The target was a bacterial transcriptional regulator.

Target sequence (possibly a single domain of the protein): MTDAELFRALGNDRRLQILAWLKDPTAHFPPQRDGDLIEDGVCGQLIAEKLGINASTLSEHMRVLQGCGLVIAKRIKQWTFYRRNGERLQALASIVGGI

Starting nanobody, numbered sequentially along the chain: QVQLQESGGGLVQAGGSLRLSCAGSGRTSSIYATAWFRQAPGKEREFVSSISKINGRTVYRDSVKGRFTIARDNAANAVYLQMNSLKPEDTAVYYCAASLRYYSYDYWGQGTQVTVSS

Here is the predicted structure of the unmutated complex.
């Protein structure tokens, strides 16, 4: 994974918004029927609905974020839940600070 | 379509207790979850606690676990926040919020001030 690919993953307002919500999901999402907001993350369908986008578009954003290691996906039943990879984002902050 | 009104705030000494109430009116049968948030001057609004109408599960911010209790009274159409062992850092305006959708809190009260003196 190159630094350029990582910066391209962050160069999108929707992906930045997703990461901001996942930093403190209980502040932005009410309780889920399945999956715990903190331990499991936020259901992708709810992220899509909150952004006002369809499931296909959300899946593409999450593929980009997951491919860079910025989010961690977990499948529970038929649903995929996403949480923020804080270690990866902290490493990114060091990369940015060293430019 | 939903109106929320907080009450029960005030001034209390550290170690004391307060009970906040969130009274709902309008189309409250559609509420999926109710939460308490708080905002201290110069700080971002932060989550305190929530309760789900679907399964009754409660969630608490770590710093209030064991001190605060959220409860729902369906007959009174109200949600309460019992706050015990209050600390000065609990000083804030407390807001209740209601969710009709699984992805957002849609309705907010006007807030009630809680001030904890040392």
């Amino acid at each position: 994974m190159t630094d350029a690919e990582l910066f391209r993953a962050l160069g999108n307002d929707r992906r930045l918004q997703i990461l901001a919500w996942l930093k403190d999901p209980t502040a932005h999402f009410p309780p889920q029927r399945d999956g715990d907001l903190i331990e499991d993350g936020v259901c992708g369908q709810l992220i899509a609905e909150k952004l006002g986008i369809n499931a296909s578009t959300l899946s593409e954003h999450m593929r980009v974020l997951q491919g860079c290691g910025l989010v961690i996906a977990k499948r529970i039943k038929q649903w995929t839940f996403y949480r923020r990879n804080g270690e990866r984002l902290q490493a990114l902050a060091s990369i940015v600070g060293g430019i | 379509q939903v109106q929320l009104q907080e009450s029960g705030g005030g001034l209390v000494q550290a170690g004391g207790s307060l009970r906040l109430s969130c009274a709902g009116s309008g189309r409250t049968s559609s509420i999926y979850a109710t939460a308490w948030f708080r905002q201290a001057p110069g700080k971002e609004r932060e989550f305190v606690s929530s309760i789900s109408k679907i399964n009754g599960r409660t969630v608490y911010r770590d710093s209030v676990k064991g001190r605060f209790t959220i409860a729902r009274d369906n007959a009174a159409n109200a949600v309460y926040l019992q706050m015990n062992s209050l600390k000065p850092e609990d000083t804030a305006v407390y807001y209740c919020a209601a969710s009709l959708r699984y992805y957002s809190y849609d309705y907010w009260g006007q807030g009630t001030q809680v001030t904890v003196s040392s």

Nothing was measured in the laboratory: all structures were computed, and each effect was judged from the predicted interface.

## Variant 1: Ser99→Val

Ser99→Val, in the binder's CDR3, was predicted to diminish binding sharply. Serine had rested against target Pro30, whereas the valine variant could not be placed reliably on the target. A branched, nonpolar side chain may have been too bulky here. The starting design remained the parent sequence.

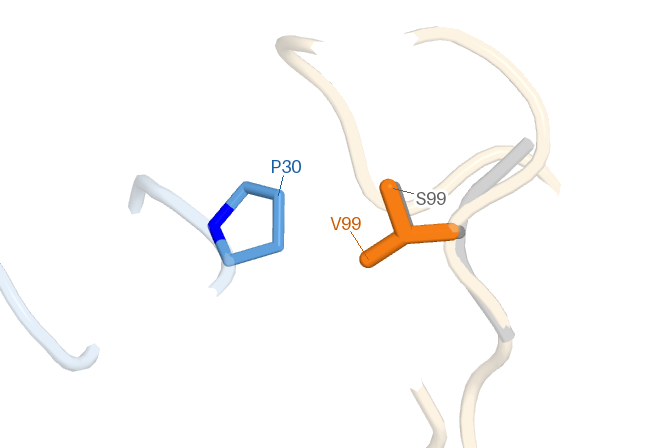
Ser99→Val superimposed on the parent pose near target Pro30, with the old side chain in gray, the new one in orange and target residues in blue. Dashes in these pictures mark polar contacts in a single prediction; some don't hold up in repeat predictions, and the text doesn't count them.

## Variant 2: Ser99→Thr

With Ser99→Thr, the modelled interface deteriorated greatly, and no dependable binding mode emerged. Threonine preserves serine's hydroxyl but adds a methyl group. Its resemblance to valine in both shape and outcome suggested that space beside target Pro30 was limiting, and that polarity alone was insufficient.

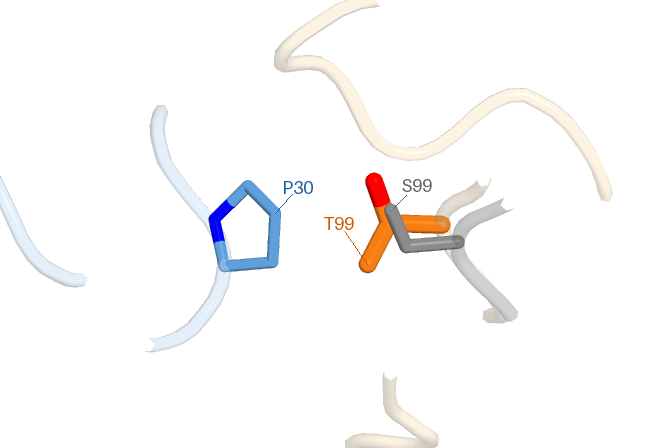
Ser99→Thr overlaid on the parent pose beside target Pro30.

## Variant 3: Tyr102→Trp and Tyr103→Leu

The CDR3 pair Tyr102→Trp and Tyr103→Leu was predicted to bind far worse. Tyr102 had hydrogen-bonded to target Arg33 and lain against both Arg33 and Leu46. Tyr103 had contacted target Phe29, Leu46, Glu49 and Lys50, with a backbone hydrogen bond to Lys50. The variant's position on the target was uncertain, and the loss could not be assigned to either substitution.

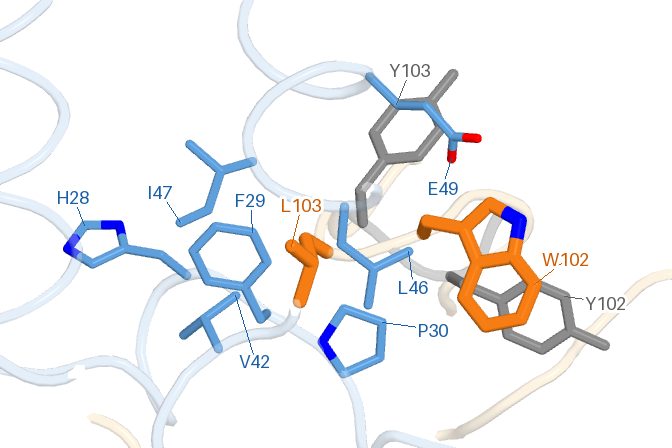
Tyr102→Trp and Tyr103→Leu on the parent pose, with target residues including Phe29, Leu46 and Glu49.

## Variant 4: Ile54→Glu

Ile54→Glu, in CDR2, was predicted to boost binding. Isoleucine had made no persistent contact with the target, while glutamate lay against target Arg33 and formed a salt bridge with it. The gain probably came from placing a negative charge within reach of this positively charged loop residue. This variant became the parent sequence, and Glu54 was carried forward.

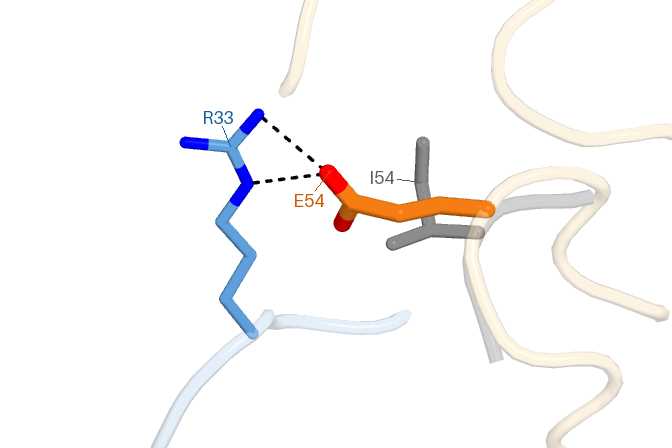
Ile54→Glu beside target Arg33.

## Variant 5: Tyr103→Ile

Tyr103→Ile was predicted to be strongly deleterious. The tyrosine had spanned target Phe29 in the loop and Leu46, Glu49 and Lys50 in the helix, but no credible complex was obtained with isoleucine. Hydrophobic character alone apparently could not replace tyrosine at this site.

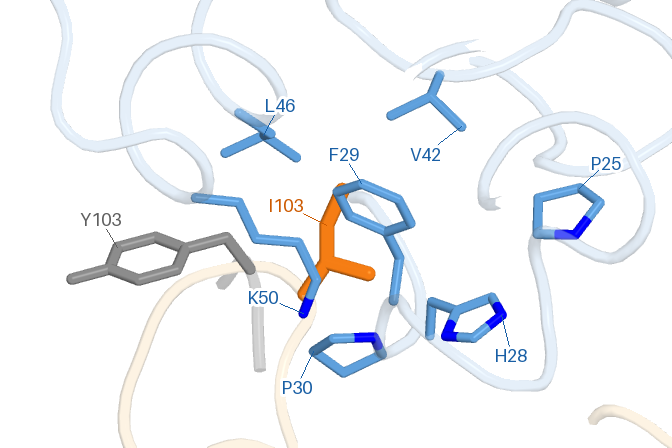
Tyr103→Ile superimposed on the parent pose near target Phe29, Leu46 and Lys50.

## Variant 6: Ser50→Ile

The modelled interaction became much weaker with Ser50→Ile in CDR2. Isoleucine still touched target Pro31, as serine had, but binder Tyr32 lost its packing against that proline and binder Glu54 no longer lay against target Arg33. The larger side chain may have held the target loop slightly away, preserving one local contact at the expense of its neighbours.

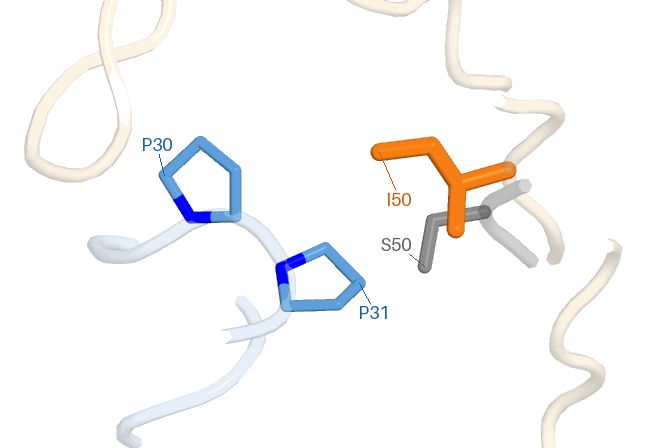
Ser50→Ile next to target Pro30 and Pro31.

## Variant 7: Arg57→Glu and Tyr103→Lys

Combining Arg57→Glu in CDR2 with Tyr103→Lys was predicted to diminish binding greatly. Arg57 had formed a hydrogen bond to the backbone of target Gln32 and a salt bridge with target Asp36; glutamate, carrying the opposite charge, made no lasting contact. Lys103 retained only the packing against target Glu49.

Elsewhere, binder Tyr102 gained contact with target Gln45, and binder Ser104 touched target Lys50 and made a backbone hydrogen bond to Glu49. Binder Tyr32, however, lost its hold on target Pro30 and Pro31. The interface appeared to have shifted toward the helix, although the separate effects of the substitutions were unresolved.

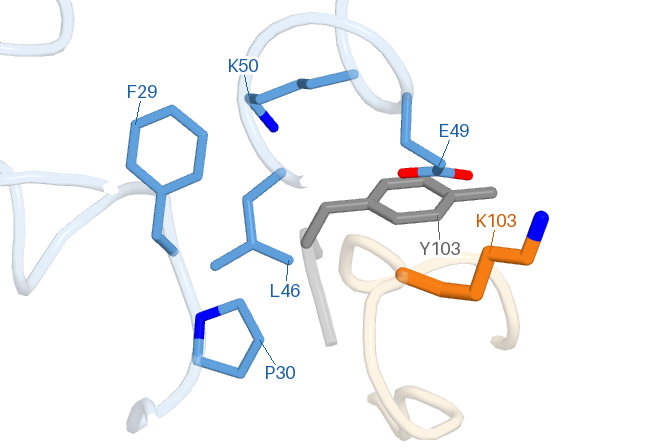
Tyr103→Lys among target Phe29, Pro30, Leu46, Glu49 and Lys50.

## Variant 8: Ala33→Gly

Ala33→Gly, in CDR1, was predicted to bind far worse, and its docking was unreliable. The alanine had only grazed target Pro30 and Pro31, so its contacts did not explain so large an effect. Glycine may have loosened the binder's backbone or left a small void beside the prolines.

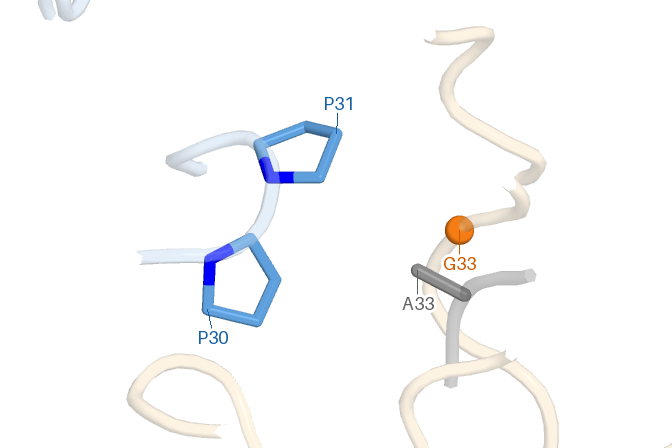
Binder Ala33→Gly near target Pro30 and Pro31.

## Variant 9: Tyr105→Ile

The modelled interface deteriorated markedly after Tyr105→Ile in CDR3. Tyrosine had packed against target Pro30, and without it the binder had no well-defined placement. Aromatic rings often pair favorably with proline rings, and branched isoleucine presumably could not supply the same flat surface.

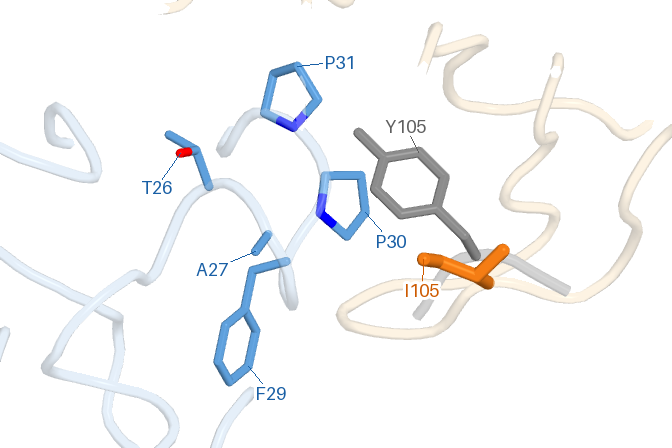
Tyr105→Ile overlaid on the parent pose near target Phe29, Pro30 and Pro31.

## Variant 10: Arg101→Gly and Tyr102→His

Together, Arg101→Gly and Tyr102→His in CDR3 were predicted to be highly deleterious. Arg101 had merely brushed target Pro30, while Tyr102 had hydrogen-bonded to target Arg33 and contacted Leu46. No trustworthy arrangement was found for the variant. Histidine's shorter reach, glycine's added flexibility, or both could have been responsible.

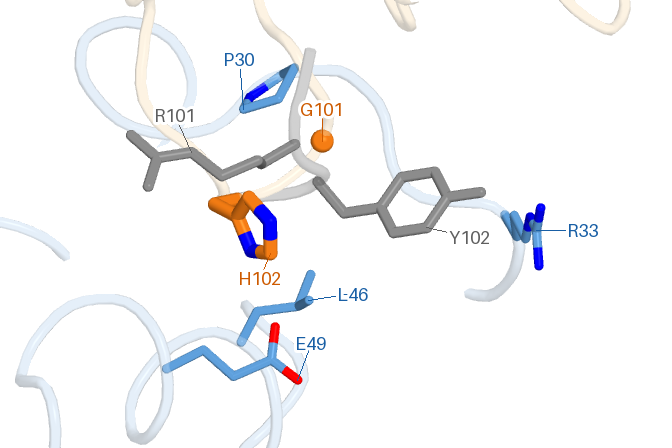
Arg101→Gly and Tyr102→His on the parent pose, with target Pro30, Arg33, Leu46 and Glu49.

## Variant 11: Tyr103→Phe

Tyr103→Phe was predicted to bind much worse, leaving the geometry of the complex in doubt. Phenylalanine keeps the ring that had contacted target Phe29, Leu46, Glu49 and Lys50 and removes only the hydroxyl. That group therefore seemed to matter, but the contacts did not show why: the hydrogen bond from Tyr103 to Lys50 was a backbone interaction.

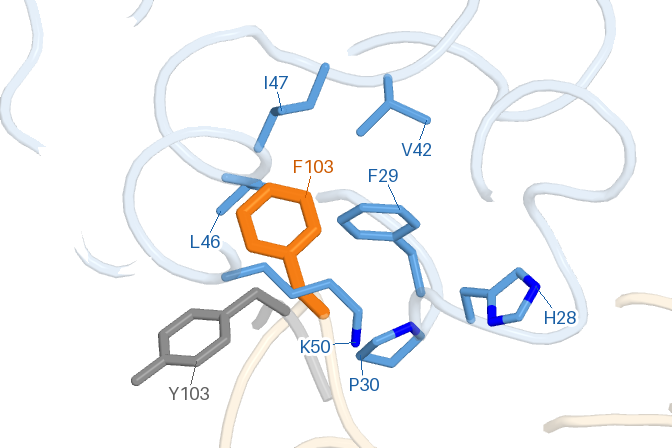
Tyr103→Phe superimposed on the parent pose near target Phe29, Leu46 and Lys50.

## Variant 12: Tyr103→Val

With Tyr103→Val, the modelled interaction was far weaker. Valine kept the backbone hydrogen bond to target Lys50 and still touched Leu46 and Glu49, but lost the packing against Phe29 and Lys50. Binder Glu54 also ceased to lie against target Arg33. The backbone bond was evidently insufficient, and the results with isoleucine, phenylalanine and valine pointed to a need for the complete tyrosine side chain.

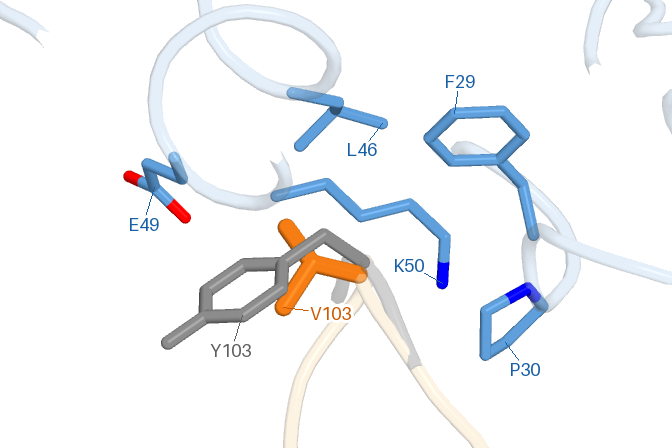
Tyr103→Val with target Phe29, Pro30, Leu46, Glu49 and Lys50.

## Variant 13: Ser99→Arg

Ser99→Arg was predicted to diminish binding severely. It replaced the small residue adjoining target Pro30 with a long, charged one, and the resulting complex was poorly defined. Valine, threonine and arginine differ widely in chemistry but are all larger than serine, making crowding the simplest shared explanation.

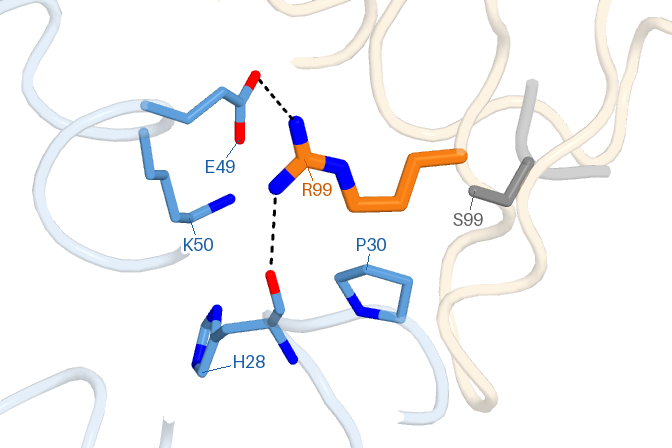
Ser99→Arg with target His28, Pro30, Glu49 and Lys50.

## Variant 14: Tyr102→Leu and Ser104→Gly

The CDR3 substitutions Tyr102→Leu and Ser104→Gly were jointly predicted to bind far worse, with no convincing orientation on the target. Leucine could not reproduce tyrosine's side-chain hydrogen bond to target Arg33. Ser104 had only lightly touched target His28, Pro30 and Lys50, but glycine there could have made the loop more mobile. Neither explanation was tested separately.

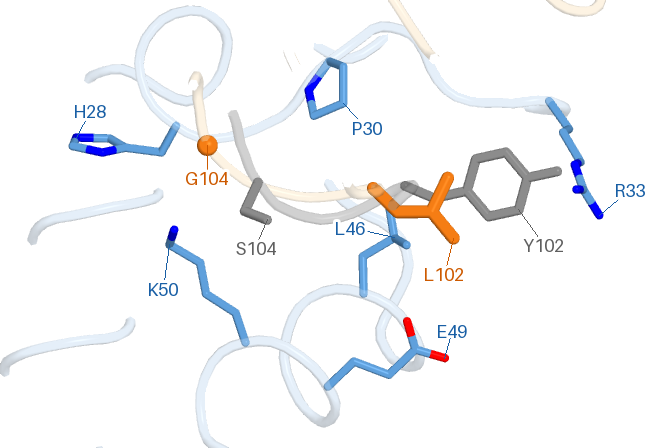
Tyr102→Leu and Ser104→Gly near target His28, Pro30, Arg33, Leu46 and Lys50.

## Variant 15: Tyr103→Gln and Tyr105→Phe

Under Tyr103→Gln and Tyr105→Phe, the modelled interface deteriorated greatly, and the binding mode was uncertain. Glutamine removed the ring that had bridged target Phe29 and the helix, while phenylalanine retained a ring at the position facing target Pro30. Given the sensitivity of position 103, glutamine alone could have accounted for the loss, so tolerance for Phe105 remained unknown.

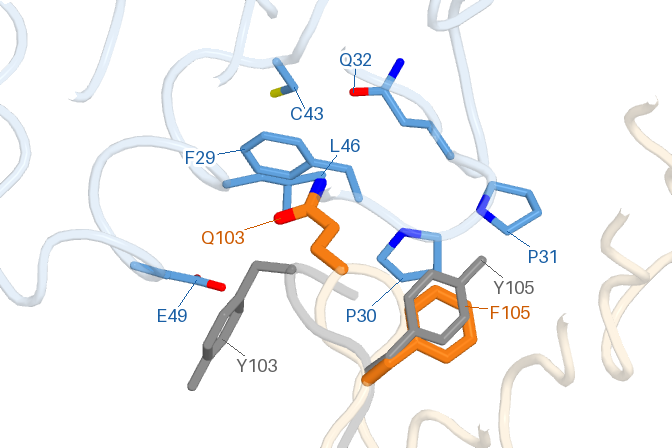
Tyr103→Gln and Tyr105→Phe overlaid on the parent pose near target Phe29, Pro30, Leu46 and Glu49.

## Variant 16: Tyr105→Asp

Tyr105→Asp was predicted to be strongly deleterious. A short, charged side chain replaced the ring lying on target Pro30, and the binder could no longer be positioned with confidence. Since nonpolar isoleucine had fared similarly, loss of the broad aromatic surface was a likelier common cause than charge.

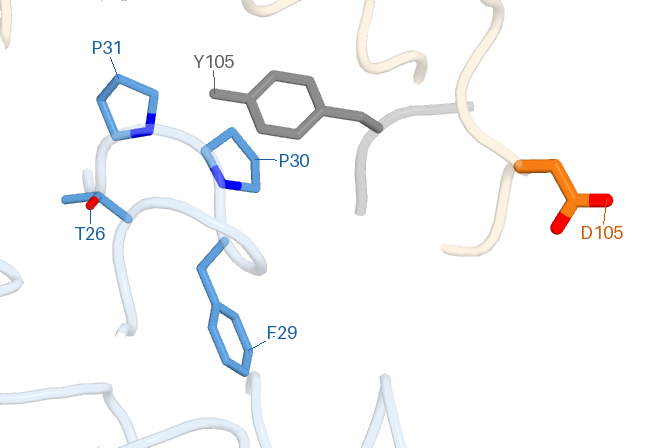
Tyr105→Asp on the parent pose beside target Thr26, Phe29, Pro30 and Pro31.

## Variant 17: Tyr32→Arg

Tyr32→Arg, in CDR1, was predicted to be roughly neutral. Tyrosine had packed against target Pro30 and Pro31 and hydrogen-bonded to the Pro31 backbone. Arginine lost these contacts and brought its positive charge close to target Arg33, while binder Glu54 lost its packing against that residue. The contacts did not explain why these changes cost so little. The substitution was not retained.

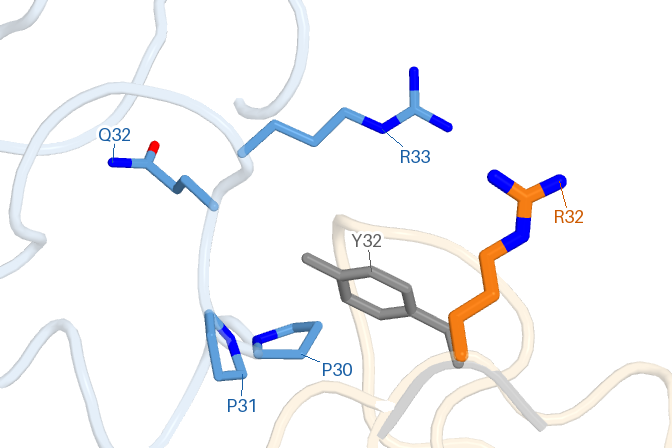
Binder Tyr32→Arg beside target Pro30, Pro31, Gln32 and Arg33.

## Variant 18: Ala33→Thr and Ser50→Leu

Ala33→Thr together with Ser50→Leu was predicted to bind far worse, and no reliable complex was obtained. Both substitutions enlarged small binder residues adjoining target Pro31. Crowding was plausible and agreed with the Ser50→Ile result, but the effect of threonine itself could not be isolated.

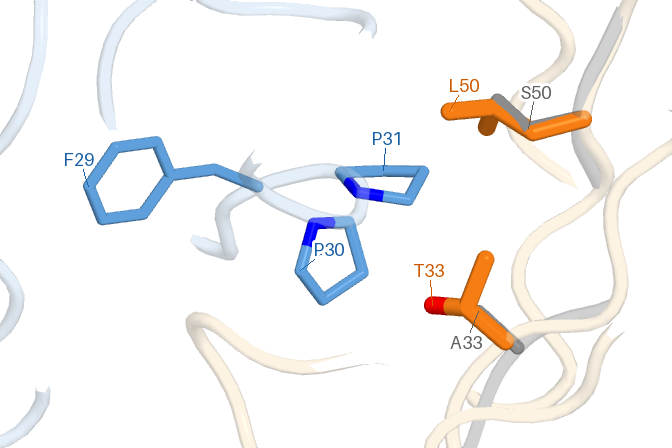
Binder Ala33→Thr and Ser50→Leu superimposed on the parent pose near target Phe29, Pro30 and Pro31.

## Variant 19: Ser52→Ile and Leu100→Val

With Ser52→Ile in CDR2 and Leu100→Val in CDR3, the modelled interface improved. Isoleucine contacted target Pro31, as serine had, while neither residue at position 100 consistently touched the target. Binder Ala33 gained packing against Pro31, and binder Tyr105 against target Phe29. Packing was lost between binder Tyr32 and target Pro31, binder Glu54 and target Arg33, and binder Tyr102 and target Leu46.

A larger nonpolar surface against the proline may have helped, but an indirect effect of Val100 on CDR3 could not be excluded. Both substitutions were carried forward.

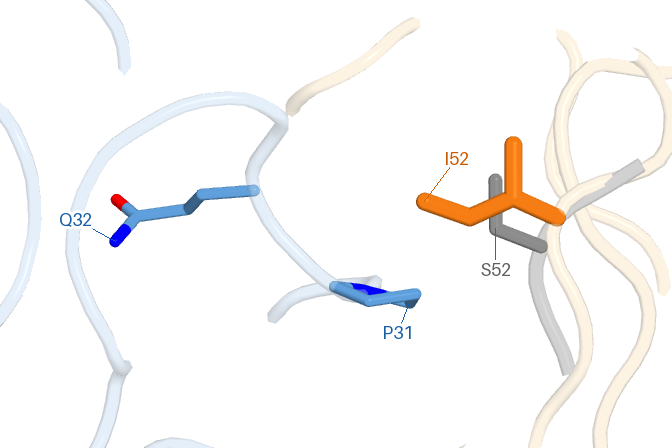
Ser52→Ile next to target Pro31 and Gln32.

## Final design and the target's preferences

The best design overall was variant 19, carrying Ser52→Ile, Ile54→Glu and Leu100→Val. It was predicted to bind far better than the starting nanobody, and its interface was modelled with confidence.

Final sequence: QVQLQESGGGLVQAGGSLRLSCAGSGRTSSIYATAWFRQAPGKEREFVSSIIKENGRTVYRDSVKGRFTIARDNAANAVYLQMNSLKPEDTAVYYCAASVRYYSYDYWGQGTQVTVSS

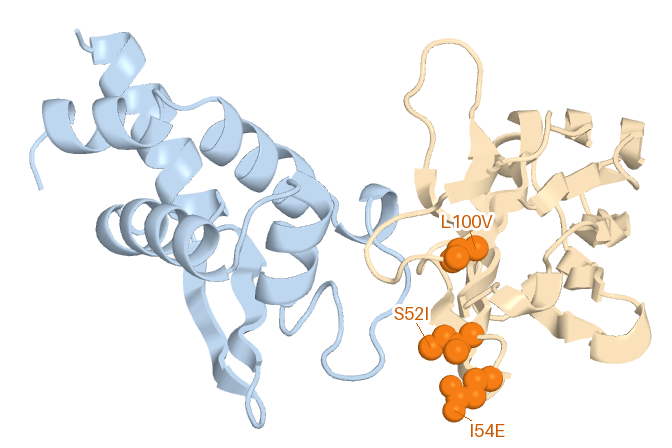
The final complex, with the target in pale blue, the binder in pale orange and the side chains that differ from the start as orange spheres.

The predictions favored a binder that closely enclosed the target's Pro30–Pro31 loop while also engaging the nearby helix. Around the prolines, they favored small residues at binder positions 33, 50 and 99, specifically alanine, serine and serine, and an aromatic Tyr105 against target Phe29 and Pro30. Position 52 accommodated a larger hydrophobic residue, isoleucine, tested only alongside Val100. Against target Leu46, Glu49 and Lys50, the preferred residue was Tyr103, for which even phenylalanine was a poor replacement.

Beside the prolines, polar complementarity was favored. Acidic Glu54 formed a salt bridge with target Arg33, and Arg57 hydrogen-bonded to the backbone of target Gln32. The cases for keeping Arg57 and Tyr102 rested on paired substitutions and were less certain. Binder Tyr32 contacted the loop but tolerated arginine, while framework Phe37 and Phe47, which touched target Ala27 and Thr26 respectively, were untested.

The predictions argued against adding bulk at binder positions 50 or 99, reducing Ala33 to glycine, replacing Tyr103, or removing the ring at position 105. They favored preserving this close-fitting core and adding a complementary charge where a side chain had previously made no steady contact.